# A nanobody against a bacterial response regulator

The binder covered a largely hydrophobic surface of a response regulator from the Rhizobium/Agrobacterium group, formed by helices and neighbouring loops and edged with charged side chains.

Target sequence: MEKLRILLAEDEPLISIFFAELLVEMGYEVCAIEVTEDAAVEAATRLKPDLLIVDRHLKQGSGIVAVARILKEGPVSYIFMTGDRLVREEVPANAIILQKPFLDADVDQAIHAAMQAAGRPF

Starting nanobody (VHH): EVQLVESGGGLVQPGGSLRLSCAASDYTFDVDVVGWYRQAPGKGREFVAAIDWSGSTHYADSVKGRFTISRDNSKNTVYLQMNSLRAEDTAVYYCAAVEKNDFRISYWGQGTQVTVSS

Predicted complex (target, then binder):
């Protein structure tokens, strides 16, 4: 079966390294790691990932805005990560949110929920 | 509470070497990733190197081939061997760690000064 292709948007290198390795160990592919809103949008357009995992805050810009921009070009599954309390009005009502801190199992459950909501097998 | 303590900084000539150490104050050093950052005067903090729970290492392009990160679990210590030092490596070096399941930098050290000067 094809590995799920994930674009990770996270601006803290220590965190992105850890998270990417965790995702690979869980059996997923990390096709891009981006640190800015514009870079995430560009990479998503070029690479067409199956899933976006995006921190709310990025080095230059917002993960919420990045996802909104990517969605204008076509449907894609996504998950928001945040260490802050995320106000639901800032994101679509059915958005999957990983509130830090979370467990490895929470990551896997969030991915399944995000992909199931899109009706995509994996 | 875990506190990270850096040591091994100092003054060194260009081309010289230093070895930095990062030790935890607590005897349980259960983290997913440990790394080094540095900050030169008037500049932002930049990533240097990291080592994860599996022993995999990662380096900033500016230090690849010159710096080596390693760990000794028996001493609960992470090392940064810095060779072929250059003036642009002058900075305060900080140890940072991600606690298991926290998915954020949980701990920062106080920093150790490295000065590369003739």
């Amino acid at each position: 079966m094809e590995k799920l292709r994930i674009l990770l948007a996270e601006d803290e290198p220590l965190i992105s390294i850890f998270f990417a390795e965790l995702l690979v160990e869980m059996g997923y592919e990390v096709c891009a790691i981006e640190v800015t809103e514009d870079a995430a949008v560009e990479a998503a357009t070029r690479l067409k990932p199956d899933l976006l995992i995006v921190d709310r805050h990025l080095k230059q810009g917002s993960g919420i805005v990045a996802v909104a921009r990517i969605l204008k070009e076509g449907p894609v599954s996504y998950i928001f990560m945040t260490g802050d309390r995320l106000v639901r009005e800032e994101v679509p009502a059915n958005a999957i949110i990983l509130q830090k801190p979370f467990l490895d199992a929470d990551v896997d459950q969030a991915i399944h929920a995000a992909m199931q909501a899109a009706g995509r097998p994996f | 509470e875990v506190q990270l303590v850096e040591s091994g900084g100092g003054l060194v000539q260009p081309g010289g070497s230093l070895r930095l150490s990062c030790a935890a104050s607590d005897y349980t050093f259960d983290v997913d990733v440990v790394g080094w950052y540095r900050q030169a005067p008037g500049k932002g903090r930049e990533f240097v190197a990291a080592i994860d729970w599996s022993g995999s290492t990662h380096y900033a392009d500016s230090v690849k081939g010159r710096f080596t990160i390693s760990r000794d679990n028996s001493k609960n210590t992470v090392y940064l061997q810095m060779n072929s030092l250059r003036a642009e490596d002058t900075a305060v070096y900080y140890c940072a760690a991600v606690e298991k399941n926290d998915f954020r930098i949980s701990y920062w050290g106080q920093g150790t000064q490295v000065t590369v000067s003739s």

Numbering runs sequentially along each chain, without an antibody scheme. On the target, helical Leu14, Ile15, Ile17, Phe18, Phe19 and Leu22 lay between acidic Glu12, Glu21 and Glu25, beside a loop running from Lys100 to Leu103. Each step placed mutations in the running best binder and was compared with it. All structures and changes in binding came from computation, not experiment.

## CDR3 and the target's loop

Step 1 introduced F103D/R104Y. Binder Phe103 had rested against target Phe18, Phe19, Leu22 and Phe102, with a backbone hydrogen bond to target Lys100, while Arg104 only grazed target Ile15. Predicted binding was weaker. Asp103 reached only the target's loop, and Tyr104 stayed peripheral. A small, charged side chain was probably a poor substitute for a ring among hydrophobic neighbours.

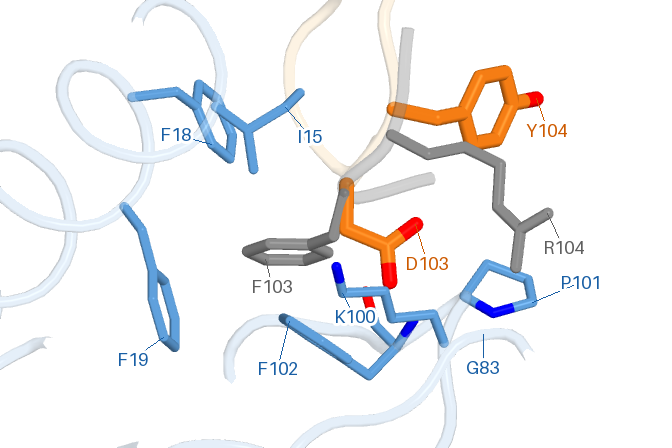
F103D/R104Y near target Phe18, Phe19 and Phe102, with old side chains gray, new ones orange and target residues blue. The close-ups each come from a single predicted structure, whose polar contacts are dashed; the description keeps to bonds found in a majority of the models.

In step 2, V33A/F103W replaced the same phenylalanine and a valine that touched target Leu14 and Phe18. The modelled interface improved, and this became the running best. Trp103 kept the old contacts and added packing against target Ile15 and Lys100, while Ala33 retained Phe18. Binder Asn101 also gained a backbone hydrogen bond with target Phe102. The larger ring plausibly filled the patch better, although Ala33 may have contributed.

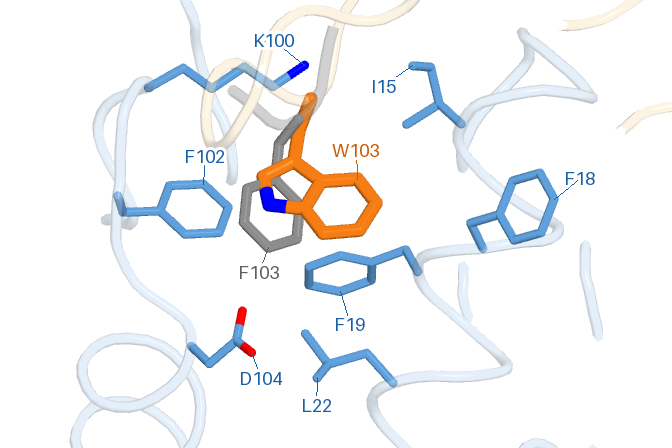
F103W among target Ile15, Phe18, Phe19, Leu22 and Phe102.

Step 3, S56T/R104L, changed two marginal residues: Ser56 brushed target Phe18 and Glu21, and Arg104 brushed target Ile15, Gly83 and Lys100. Predicted binding was essentially unchanged, so the running best stayed. Leu104 leaned on target Lys100 and Thr56 remained distant, suggesting that neither original side chain was essential.

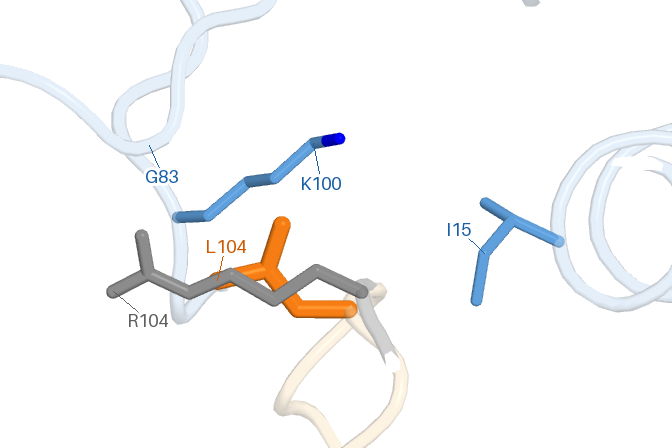
R104L beside target Ile15, Gly83 and Lys100.

N101L/R104N followed in step 4. Besides its backbone bond, Asn101 had lain against target Phe102 and Leu103; Arg104 was still at the margin. The pair was predicted to destabilize the complex. Leu101 kept the bond and the Leu103 contact but lost packing on Phe102, and Asn104 hardly reached the target. Binder Ile105 also left target Leu14. These losses apparently outweighed a new salt bridge from binder Lys100 to target Asp104.

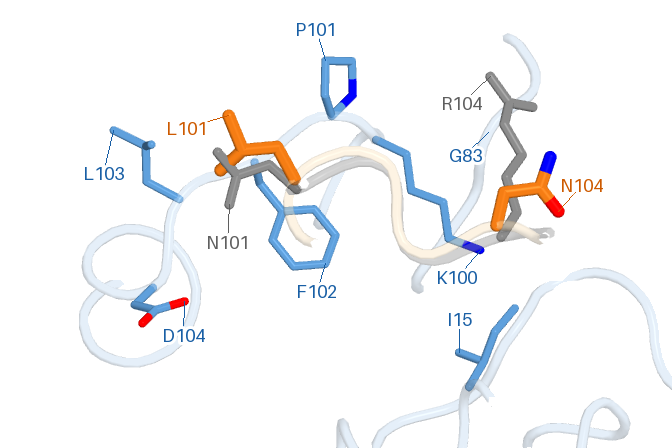
N101L/R104N with target Ile15 and the stretch from Lys100 to Asp104.

Step 5 made N101A/I105F, altering that asparagine again along with an isoleucine lying against target Glu12 and Leu14. By the model, this variant was less likely to bind. Ala101 kept only the backbone bond, and Phe105 merely skimmed target Ile15. Both positions had lost packing, so either could have been responsible.

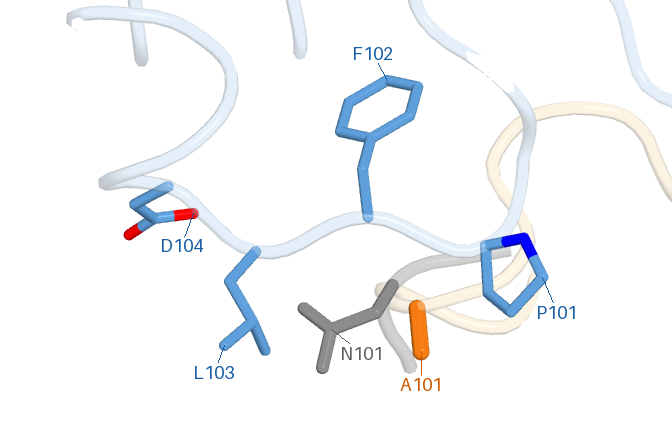
N101A next to target Pro101, Phe102, Leu103 and Asp104.

Step 6 brought D102S/R104I. Binder Asp102 had made only glancing contact with target Lys100 and Pro101, as Arg104 had with target Ile15, Gly83 and Lys100. Predicted binding was stronger, and both mutations were carried forward. Neither new side chain touched much, but Trp103 gained a hydrogen bond to the backbone of target Phe102. The benefit may have been indirect, with the tryptophan's neighbours helping to seat it.

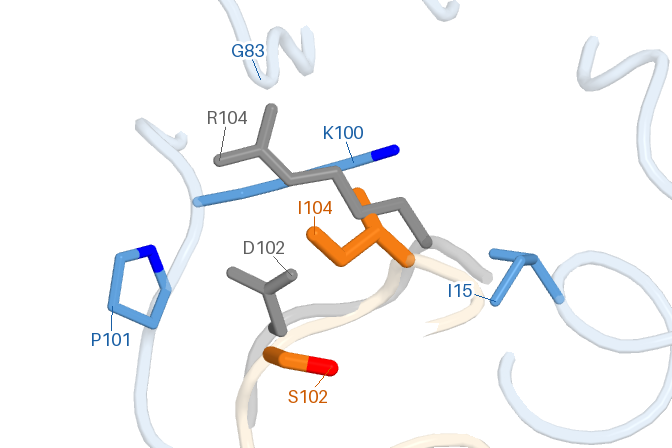
D102S/R104I near target Ile15, Gly83, Lys100 and Pro101.

## CDR1, CDR2 and the helical face

In step 7, G35S/H58K changed a glycine just within reach of target Leu14 and a histidine that contacted target Ile17 and hydrogen-bonded to Glu21. The modelled interface deteriorated sharply. No reliable binding arrangement emerged, so new contacts could not be read. Crowding at position 35 and loss of the histidine's interactions were both possible causes.

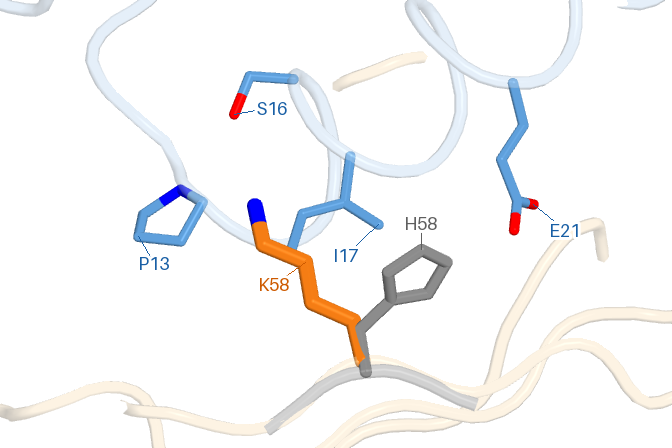
H58K overlaid on the earlier pose, near target Pro13, Ile17 and Glu21.

Step 8 tested D32F/N101G. Asp32 had rested on target Phe18, and Asn101 on target Leu103. Predicted binding weakened. Binder Phe32 found no stable partner, Gly101 kept only the backbone bond, and Trp103 lost both target Leu22 and its bond to target Phe102. Glycine may have loosened CDR3, and a new salt bridge from binder Arg45 to target Glu12 did not compensate.

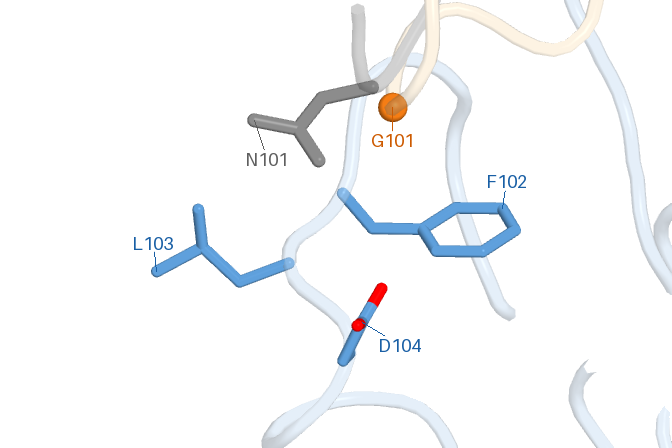
N101G beside target Phe102, Leu103 and Asp104.

G35R/I105T, in step 9, replaced the glycine near target Leu14 and the isoleucine against target Glu12 and Leu14. The model rated this variant far less likely to bind and could not place it with confidence. A long, charged arginine probably had no room beside Leu14, though the more polar Thr105 could also have hurt.

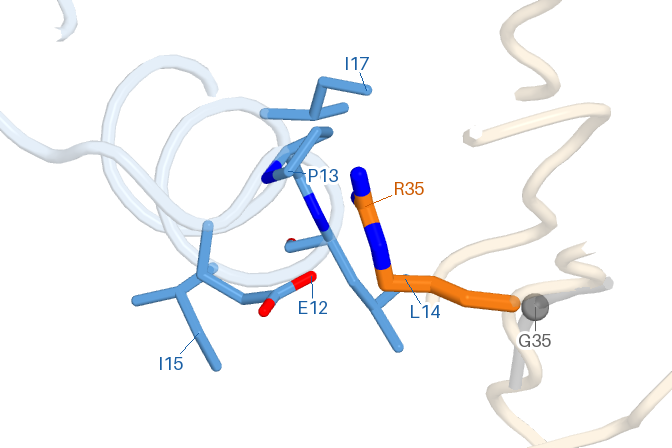
G35R superimposed on the earlier pose, with target Glu12, Pro13, Leu14, Ile15 and Ile17.

Step 10 applied D52L/W53I. Both old residues touched target Phe18, and Asp52 sat close to the like charge of target Glu21. The mutations were predicted to stabilize the complex and entered the running best. Leu52 packed against target Ile17, Phe18 and Glu21, Ile53 scarcely met Phe18, and binder Ser54 gained a hydrogen bond to Glu21. Ile105 lost target Leu14. Exchanging charge repulsion for hydrophobic packing was the likeliest benefit, although position 52 was not tested alone.

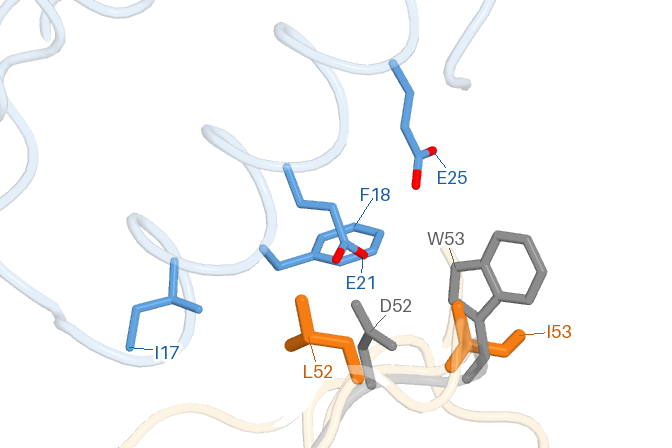
D52L/W53I facing target Ile17, Phe18, Glu21 and Glu25.

Step 11 combined D32G/N101D, at the residues touching target Phe18 and Leu103, respectively. Predicted binding hardly moved, and the running best was retained. Gly32 largely withdrew from Phe18, but binder Ala33 and Val98 picked up that contact. Asp101 preserved the backbone bond and Leu103 packing despite approaching the negative charge of target Asp104, perhaps because it has nearly the shape of asparagine.

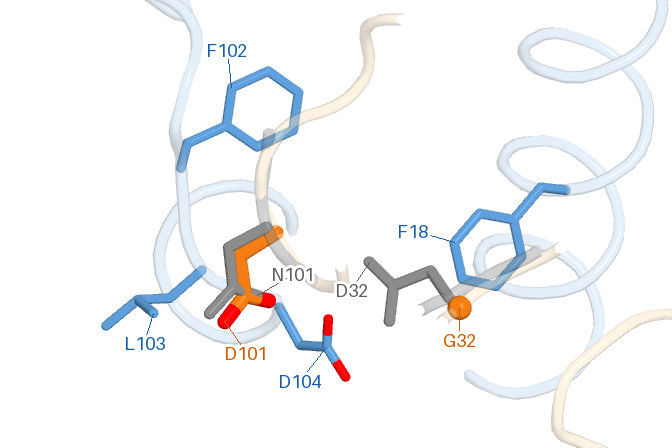
D32G/N101D with target Phe18, Phe102, Leu103 and Asp104.

For step 12, the mutations were G35V/I53V, at residues that lightly touched target Leu14 and Phe18, respectively. Predicted binding was much weaker. Val35 now pressed on Leu14, while binder Tyr37 lost its packing there; Val53 remained marginal. The added side chain seemed to displace an existing contact, consistent with a site that had room only for glycine.

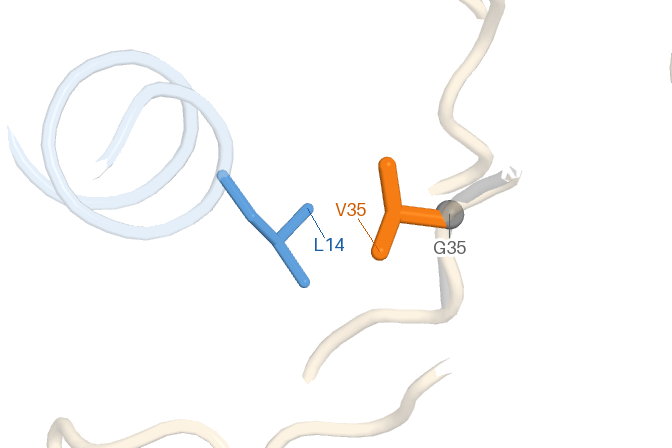
G35V beside target Leu14.

Step 13 introduced D32Y/L52Y, where Asp32 had met target Phe18 and Leu52 had spanned target Ile17, Phe18 and Glu21. The modelled interface deteriorated. Tyr32 kept Phe18 and hydrogen-bonded to target Asp104. Tyr52 packed on target Leu14, Ile17 and Phe18 and bonded to the backbone of Pro13. However, binder Tyr37 lost its bond to Leu14, Phe47 left Ile17, and Val98 left target Ile15, suggesting that the new rings disturbed the surrounding fit.

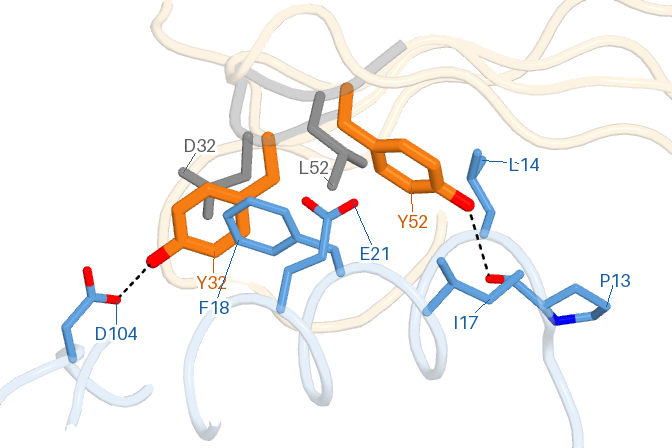
D32Y/L52Y among target Pro13, Leu14, Ile17, Phe18, Glu21 and Asp104.

Step 14, L52Y/I104F, paired that leucine replacement with one at an isoleucine skimming target Ile15 and Lys100. By the model, binding became less likely. Tyr52 again traded target Glu21 for Leu14, this time bonding to Leu14's backbone, and Ser54 lost its bond to Glu21. Phe104 lay on target Lys100. Two setbacks sharing Tyr52 suggested that leucine suited this site better.

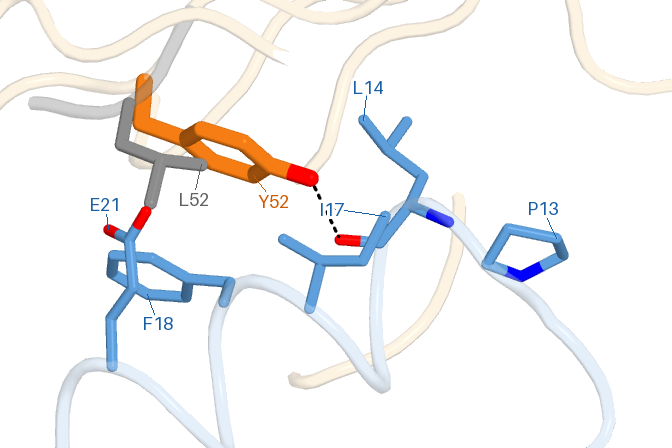
L52Y near target Pro13, Leu14, Ile17, Phe18 and Glu21.

## CDR3 and the floor of the interface

Step 15 shortened two side chains with V98A/I105V. Val98 had contacted target Leu14 and Ile15, and Ile105 target Glu12. The model saw no clear difference in binding, leaving the running best in place. Ala98 drew back from both partners, whereas Val105 touched Glu12 and Leu14 and binder Tyr37 added target Pro13. Gains and losses may have cancelled.

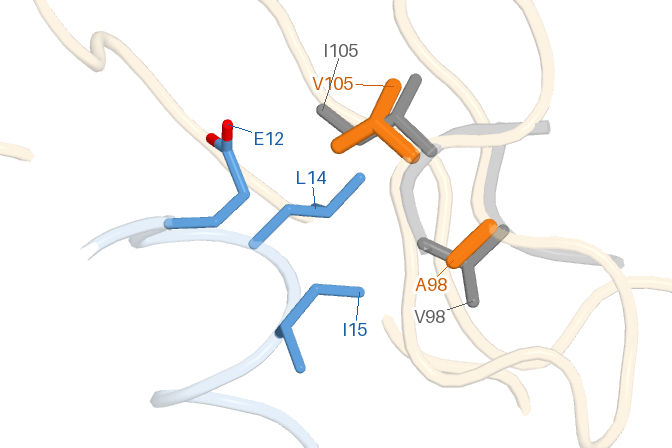
V98A/I105V around target Glu12, Leu14 and Ile15.

N101T/S102M came in step 16. Asn101 had held its backbone bond and its contact with target Leu103, while Ser102 grazed target Lys100 and Pro101. This was predicted to destabilize the complex. Thr101 kept the bond but lost Leu103, and Met102 added no packing. Threonine's branched shape probably fitted less well than asparagine's.

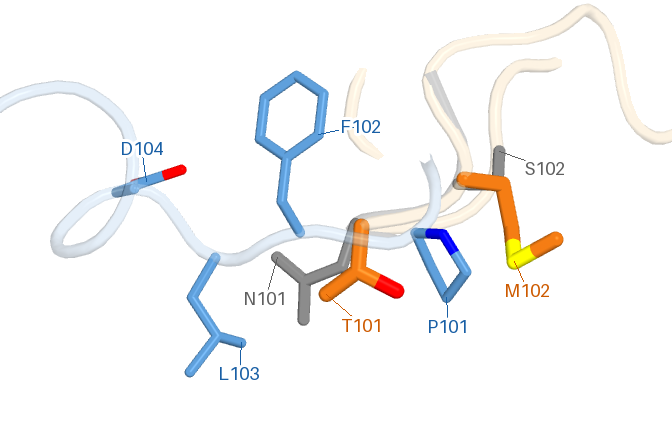
N101T/S102M beside target Pro101, Phe102, Leu103 and Asp104.

Step 17 made G35W/S102Q, changing the glycine close to target Leu14 and the serine at the edge of target Lys100 and Pro101. Predicted binding fell steeply. The model produced no trustworthy complex to inspect. Tryptophan's bulk was the main suspect, since every variant with a side chain at position 35 had fared very poorly, though always alongside another mutation.

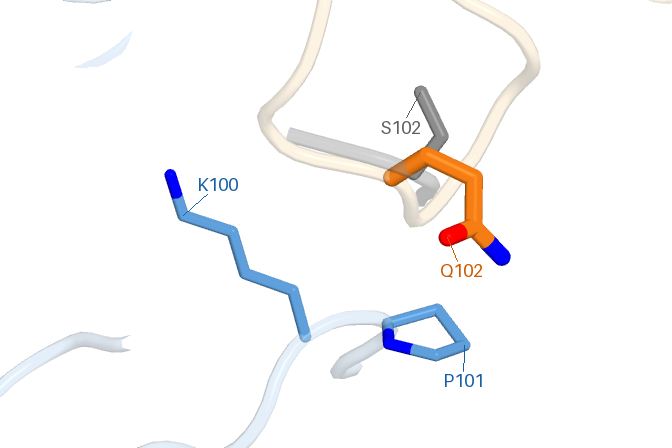
S102Q laid over the earlier pose, near target Lys100 and Pro101.

## The interface as a whole

The best design overall came from step 10 and carried V33A/D52L/W53I/D102S/F103W/R104I. Its predicted binding was far stronger than the starting nanobody's, and its interface was modelled with confidence.

Final sequence: EVQLVESGGGLVQPGGSLRLSCAASDYTFDVDAVGWYRQAPGKGREFVAAILISGSTHYADSVKGRFTISRDNSKNTVYLQMNSLRAEDTAVYYCAAVEKNSWIISYWGQGTQVTVSS

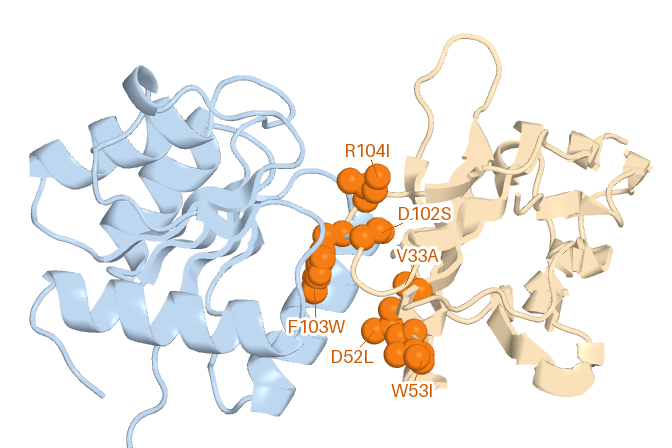
The final complex, with the target pale blue, the binder pale orange and side chains that differ from the start as orange spheres.

The predictions favored a large aromatic at binder position 103, with tryptophan covering target Phe18, Phe19, Leu22 and Phe102 and hydrogen-bonding to the target's loop. At binder position 52 they favored leucine against target Ile17, Phe18 and Glu21. Binder position 101 suited asparagine or the similarly shaped aspartate, while Ser102 and Ile104 made suitable neighbours for the tryptophan.

On the helical face, binder Tyr37 engaged target Glu12 and Leu14, Phe47 covered target Pro13 and Ile17, and Ser54 and Ser56 hydrogen-bonded to target Glu21. Neither framework aromatic was mutated, so their importance was inferred from contacts alone. Small aliphatic side chains sufficed at binder positions 33, 98 and 105.

With the caution that all mutations came in pairs, the predictions argued against aspartate at binder positions 52 and 103, added rings at 32 and 52, and above all any side chain in place of binder Gly35, next to target Leu14.